Researcher: The surface in question is a mostly helical patch on a polymerase beta nucleotidyltransferase domain-containing protein from Pseudomonadota, and a 93-residue minibinder covers it.

The target sequence is: MQSDKLTEMVKICQILAEFPRILFAVLVGSRADGRAKEQSDWDIAVQWRYGEEPLDRIAEHESLRNRLAHELGVIDSKIDLIDLSSVRLAMKALVAEEGRLLVANDELAWSKFLTRTWRELEDFYWERTHAA

The starting binder is: PSEIERVVLAIARLILALEDADGRRISEEEKIRRAVRIILDYRNEHWGALAEEASRRLGRPAEELSEEELLRVLREIIREALREAEEERRRRQ

The two are predicted to dock like this:
């Protein structure tokens, strides 16, 4: 990455726009909460279009990771790309509570993700308070 | 081939396709690392199939196998898949 005039965030959003099957993408981790250093990983959560065959989704997900690493000039392990179709509640909660939305090609999908995650969290905490 | 072998072969083919697109060669060990990462990222979908195949290869019940044993078998499957995928790529050249 040699251009002083193009921010890394602008590059990421431009790359995400090349993948029309992304419903929404969210920045998380240290770069979302202001603790990032130059060597910090890029933690990006992605919701792919529903109904894709699993191997096709994996291929598209890995293609995006490869594209990001190449354009940001970092090694592959610096891109922590999270497929929201394959995560558990803890990661969904992190995305919903602390994430910074980068793109929402389907704003209804983003809104439903937040509502559903909130309800799952409420159910989880209800069980903990009543199980004791 | 078992389901996990089919899945891993597809992943091996993907890794080689991305290597070709990048124009930079990566080591066999890095390819194995990436394949393991992909399976682990999608553990919920594939771990059962891996456990079944590992049980068959090791001759032991799946519930007795440790994570270390499963990962060792997974790396073995990945090496087999990479050899096959690299041979396919070479024949196309």
């Amino acid at each position: 990455m040699q251009s002083d005039k193009l921010t890394e965030m602008v590059k990421i959003c431009q790359i995400l726009a090349e993948f029309p099957r992304i419903l929404f993408a969210v920045l998380v981790g240290s770069r979302a909460d202001g603790r990032a250093k130059e060597q910090s990983d890029w933690d990006i959560a992605v919701q792919w279009r529903y109904g894709e065959e699993p191997l096709d989704r994996i291929a598209e997900h890995e293609s995006l990771r490869n594209r990001l690493a190449h354009e940001l000039g970092v090694i592959d392990s610096k891109i922590d790309l999270i497929d929201l179709s394959s995560v558990r509640l803890a990661m969904k909660a992190l995305v919903a509570e602390e994430g910074r939305l980068l793109v929402a090609n389907d704003e209804l999908a983003w809104s439903k993700f937040l509502t559903r995650t909130w309800r799952e969290l409420e159910d989880f905490y209800w069980e903990r308070t009543h199980a004791a | 081939p078992s389901e996990i072998e089919r899945v891993v072969l597809a992943i091996a083919r993907l890794i080689l396709a991305l290597e070709d697109a990048d124009g930079r060669r990566i080591s066999e060990e890095e390819k194995i690392r990436r394949a393991v990462r992909i399976i682990l990222d999608y553990r919920n979908e594939h771990w059962g199939a891996l456990a079944e195949e590992a049980s068959r290869r090791l001759g032991r019940p799946a519930e007795e196998l440790s994570e270390e044993e499963l990962l060792r078998v997974l790396r073995e499957i990945i090496r087999e898949a990479l050899r096959e995928a690299e041979e396919e790529r070479r024949r196309r050249q």

Modeller: The patch runs from nonpolar L55, I58 and A59, past charged E62 and R65, to D76, with D83 on a strand and S86 in a loop. The binder's first two helices lie against it. All structures and outcomes here are computed predictions, and none is confirmed by experiment. Each design is compared with the template, the best one so far.

Researcher: What does the mutation L14K do?

Modeller: The model makes it far less likely to bind. L14, on the binder's first helix, rests against target I58, A59 and E62, and with lysine there is no reliable pose. Burying a charge beside nonpolar side chains probably costs more than nearby E62 can repay.

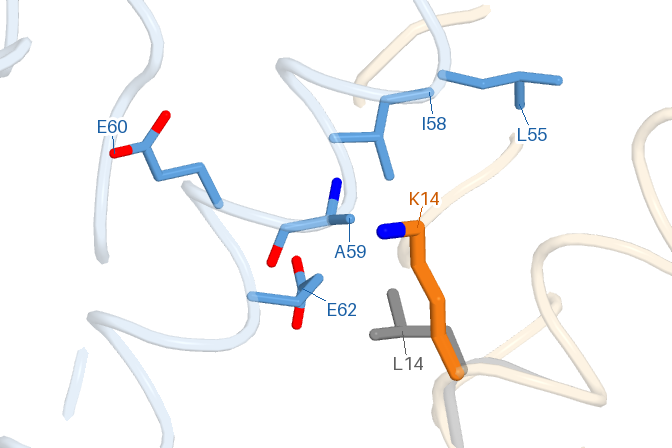
Binder L14K laid onto the template's pose near target I58, A59 and E62, with the old side chain gray, the new one orange and target residues blue. Throughout, dashed lines are the polar contacts of just the one model drawn; some don't hold up in repeat predictions, and the text doesn't count them.

Researcher: And Y42K?

Modeller: Binding becomes much less likely, by the model. Y42, on the second helix, lies against target I58, D83 and S86 and hydrogen-bonds to D83. The lysine design finds no convincing placement, which suggests that a charge complementary to D83 cannot replace the ring and its hydroxyl.

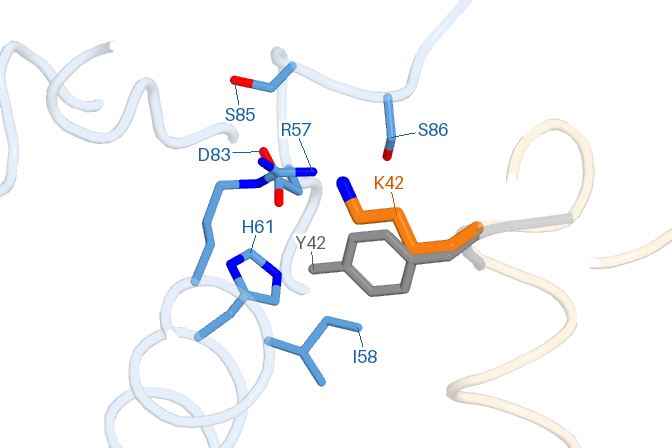
Binder Y42K laid onto the template's pose near target I58, D83 and S86.

Researcher: How about D22P, Y42R and E45K together?

Modeller: That design is far less likely to bind in the prediction, and its position is unresolved. Binder D22 only grazes target N66 and H70, but proline may distort its helix. Y42R removes the ring, and E45K turns a salt bridge with target R57 into possible repulsion. Their effects cannot be separated.

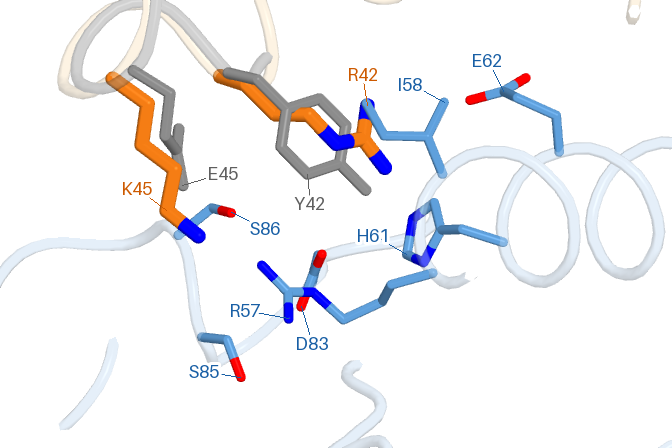
Binder Y42R and E45K near target R57, I58 and D83.

Researcher: What happens with E45M?

Modeller: It is far more likely to bind, by the model. Position 45, on the second helix, gives up its salt bridge to target R57, and the methionine settles against target P54. A flexible nonpolar chain on the proline ring seems worth more here than the ion pair. M45 enters the template.

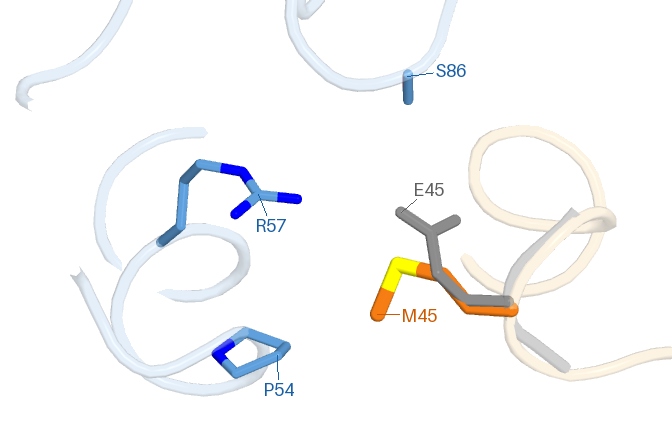
Binder E45M near target P54, R57 and S86.

Researcher: What about L14M, L18V and M45I?

Modeller: Predicted binding is much less likely, with no dependable pose. In the template, L14 meets target I58, A59 and E62, L18 meets E62 and S63, and M45 meets P54. All the replacements are nonpolar, so shape or the weaker helix preference of valine and isoleucine may matter, though no single mutation can be blamed.

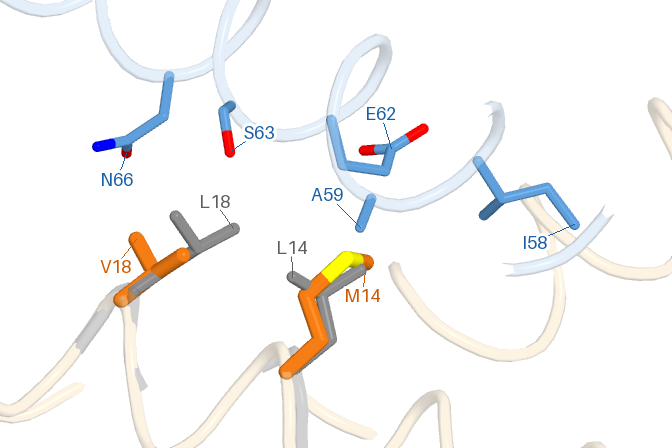
Binder L14M and L18V laid onto the template's pose near target A59, E62 and S63.

Researcher: And P1M?

Modeller: The model finds it about as likely to bind as the template. Neither residue at the binder's N-terminus makes lasting contact with the target, so the template stays.

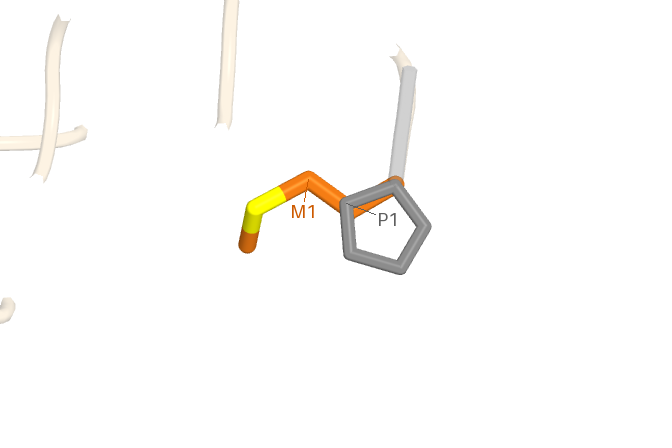
Binder P1M, with no target residue close enough to draw.

Researcher: How does I38L fare?

Modeller: It comes out far less likely to bind, by the model. I38, on the second helix, presses against target E62, and the leucine design has no clear pose. The side chains differ only in branching, so the fit may be tight, but the contacts alone don't explain so large a drop.

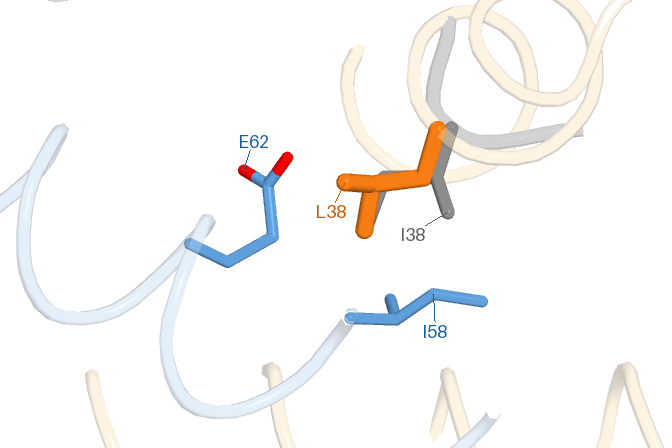
Binder I38L laid onto the template's pose near target I58 and E62.

Researcher: What does R34I do?

Modeller: The predicted chance of binding falls sharply. R34, on the second helix, lies against target D76 and forms a salt bridge with it. Isoleucine offers neither the reach nor the charge, a plausible reason why the model cannot settle on a placement.

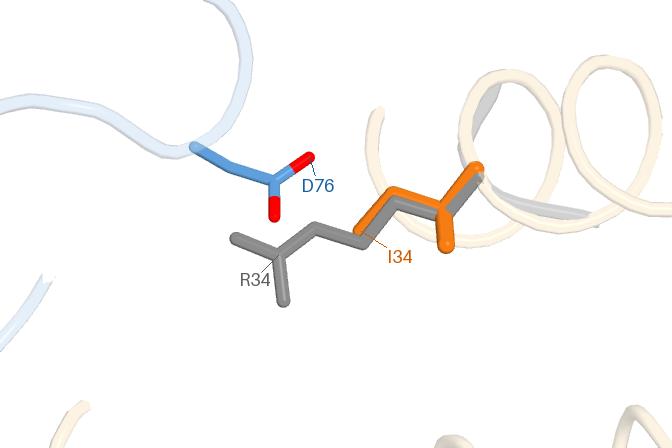
Binder R34I laid onto the template's pose near target D76.

Researcher: And D41P?

Modeller: By the model, it is much less likely to bind. Binder D41 pairs with target R65, despite sitting near the like charge of target E62. Proline removes that bridge and a backbone hydrogen-bond donor within the second helix. Either loss could explain the lack of a credible pose.

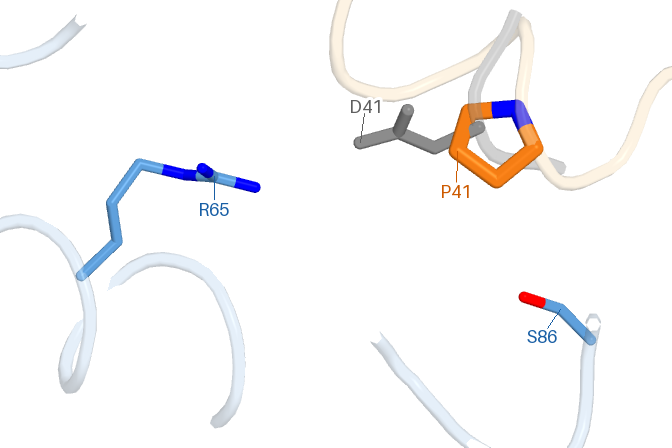
Binder D41P near target R65 and S86.

Researcher: What about R37M?

Modeller: The model rates it far less likely to bind and gives no firm pose. R37, on the second helix, forms salt bridges to target E62 and D76 while resting against R65. Methionine would relieve repulsion from R65, but the bridges apparently matter more.

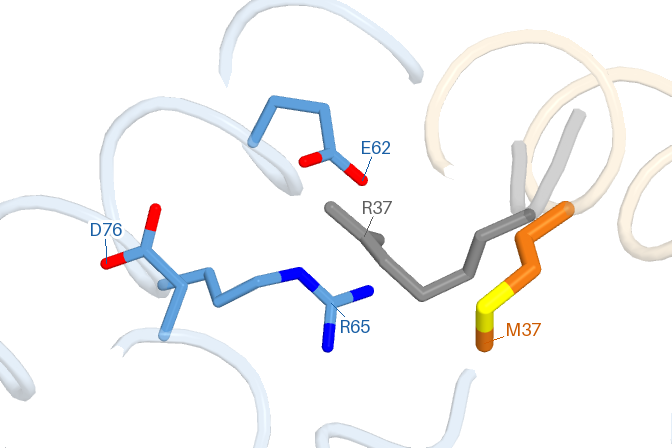
Binder R37M near target E62, R65 and D76.

Researcher: How do P1M, D22N and R24E do together?

Modeller: This design is more likely to bind, by the model. Where binder D22 merely brushed target N66 and H70, N22 hydrogen-bonds to N66. Positions 1 and 24, both in loops, have no persistent target contact before or after. The new bond is a plausible cause, but this design does not isolate it. All three mutations join M45 in the template.

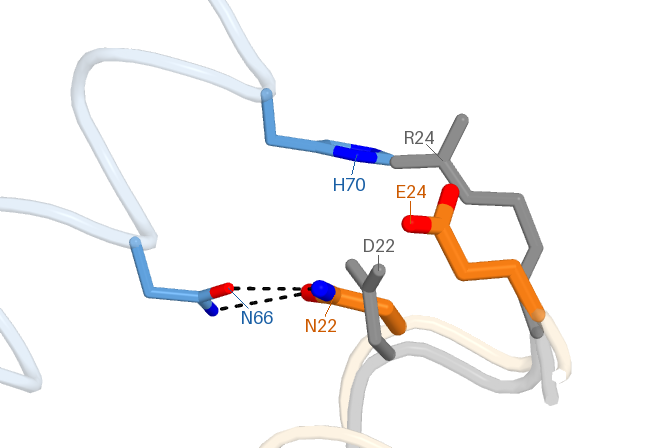
Binder D22N and R24E near target N66 and H70.

Researcher: And L18F, Y42W and M45L?

Modeller: Together they make binding far less likely in the model. F18 keeps the leucine's contacts with target E62, S63 and N66. W42 still touches I58 and reaches H61, but loses S86 and D83, including the hydrogen bond. L45 hardly reaches P54. Binder V7 and N22 gain contacts with target L55 and H70, respectively. The losses at 42 and 45 may outweigh those gains, though individual effects are unknown.

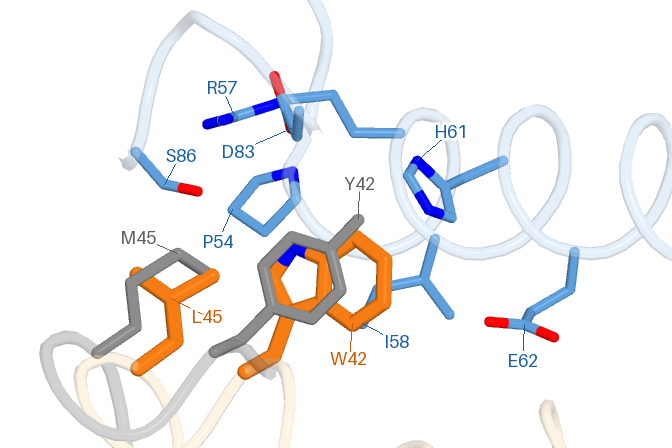
Binder Y42W and M45L near target P54, I58, H61 and D83.

Researcher: What about L14Y, L18K and R34K?

Modeller: The prediction is much less likely binding, with the binder's position uncertain. Tyrosine may crowd target A59 and E62, where L14 sits. K18 puts a charge where leucine covers target E62, S63 and N66, and K34 shortens the side chain meeting target D76. Any of them could contribute.

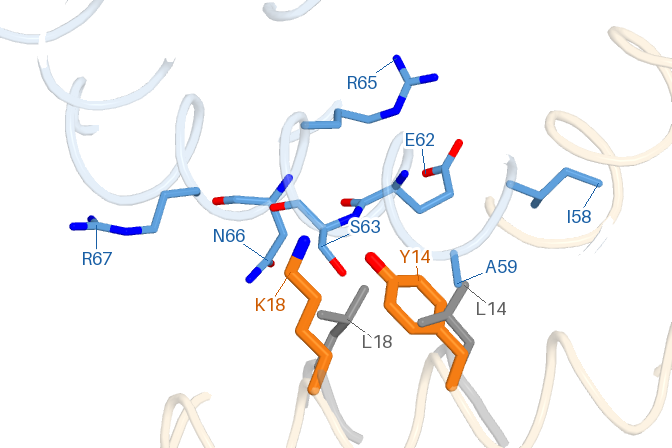
Binder L14Y and L18K laid onto the template's pose near target A59, E62, S63 and N66.

Researcher: And L18K with N22R and D41Q?

Modeller: That combination is far less likely to bind, by the model, and yields no trustworthy pose. It replaces the leucine over target E62, S63 and N66, the asparagine bonded to N66, and the charge paired with R65. L18K now features in two weaker designs, but never alone.

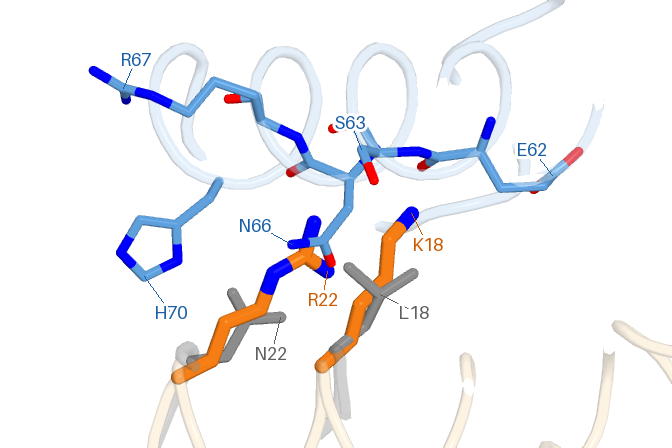
Binder L18K and N22R laid onto the template's pose near target E62, N66 and H70.

Researcher: What does N22D do by itself?

Modeller: It lowers the modelled likelihood of binding. Aspartate also hydrogen-bonds to target N66 here, so the bond alone doesn't explain the difference. The neutral amide may suit this spot better than a charge, and the reversal supports a role for D22N in the earlier gain. N22 stays.

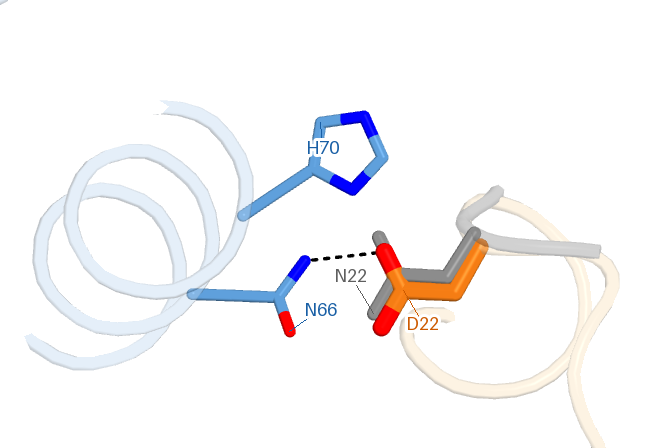
Binder N22D near target N66 and H70.

Researcher: How about R33I?

Modeller: The design is less likely to bind, the model says. In the template, R33 on the second helix forms a salt bridge with target D76, whereas isoleucine makes no stable contact. Binder E30 also stops sitting close to D76, but easing that repulsion seems not to cover the loss.

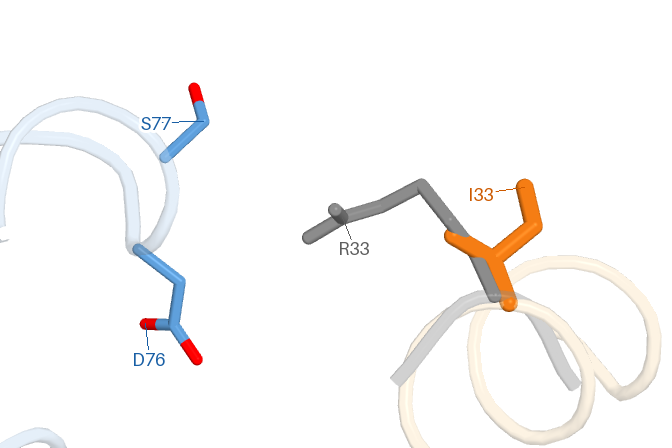
Binder R33I near target D76 and S77.

Researcher: And L18H?

Modeller: Binding is predicted to be less likely. Histidine keeps the contacts with target E62 and N66 and hydrogen-bonds to S63, which leucine simply rests against. Binder V7 gains target L55 and N22 gains H70, while A10 loses L55. The first helix may shift, and the polar ring seems a poorer fit despite its new bond.

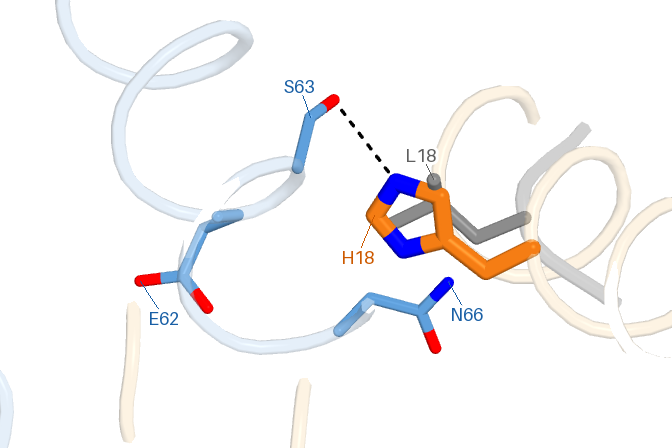
Binder L18H near target E62, S63 and N66.

Researcher: What happens with N22K, R34K and R37K?

Modeller: The model judges it much less likely to bind and cannot place it reliably. N22 bonds to target N66, R34 lies against D76, and R37 bridges E62 and D76. Lysine keeps arginine's charge but lacks its flat group of hydrogen-bond donors. That may matter, although N22K confounds the comparison.

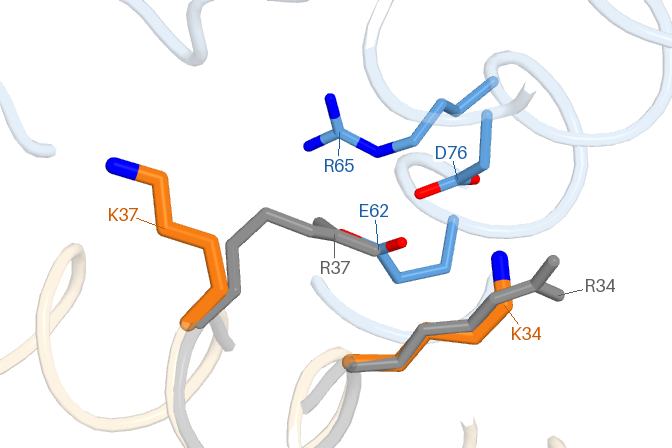
Binder R37K and R34K laid onto the template's pose near target E62, R65 and D76.

Researcher: And H46Y?

Modeller: It is more likely to bind, by the model. H46, on the second helix, only skims target I58, while tyrosine packs against it. The larger ring probably covers more of that nonpolar side chain. Y46 enters the template.

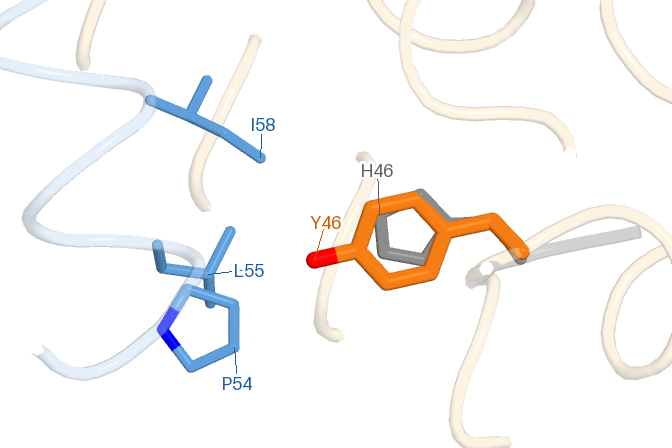
Binder H46Y near target P54, L55 and I58.

Researcher: Which design is best overall?

Modeller: The one carrying P1M, D22N, R24E, E45M and H46Y. By the model, it is far more likely to bind than the start, and its interface is predicted with confidence.

Its sequence is: MSEIERVVLAIARLILALEDANGERISEEEKIRRAVRIILDYRNMYWGALAEEASRRLGRPAEELSEEELLRVLREIIREALREAEEERRRRQ

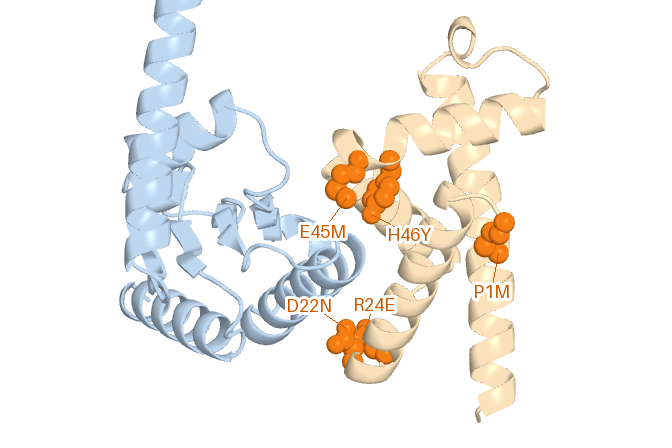
The whole final complex, with the target pale blue, the binder pale orange and side chains that differ from the start as orange spheres.

Researcher: So what does this target want from a binder?

Modeller: The predictions favor covering its nonpolar end, with binder M45 on target P54, Y46 on I58, and Y42 spanning I58 and S86 while hydrogen-bonding to D83. Around target A59 and E62, they favor nonpolar side chains of particular shape: leucine at binder 14 and 18 and isoleucine at 38. Beside target N66, they prefer neutral asparagine at 22 to aspartate.

For the charged region, they favor arginines at binder 33, 34 and 37 around target D76, with R37 also reaching E62, and aspartate at 41 opposite R65. They argue against lysine at 14 or 42, histidine at 18, proline at 41 and nonpolar replacements for those arginines. An added hydrogen bond or a retained salt bridge is no guarantee of better predicted binding, as positions 18 and 45 show.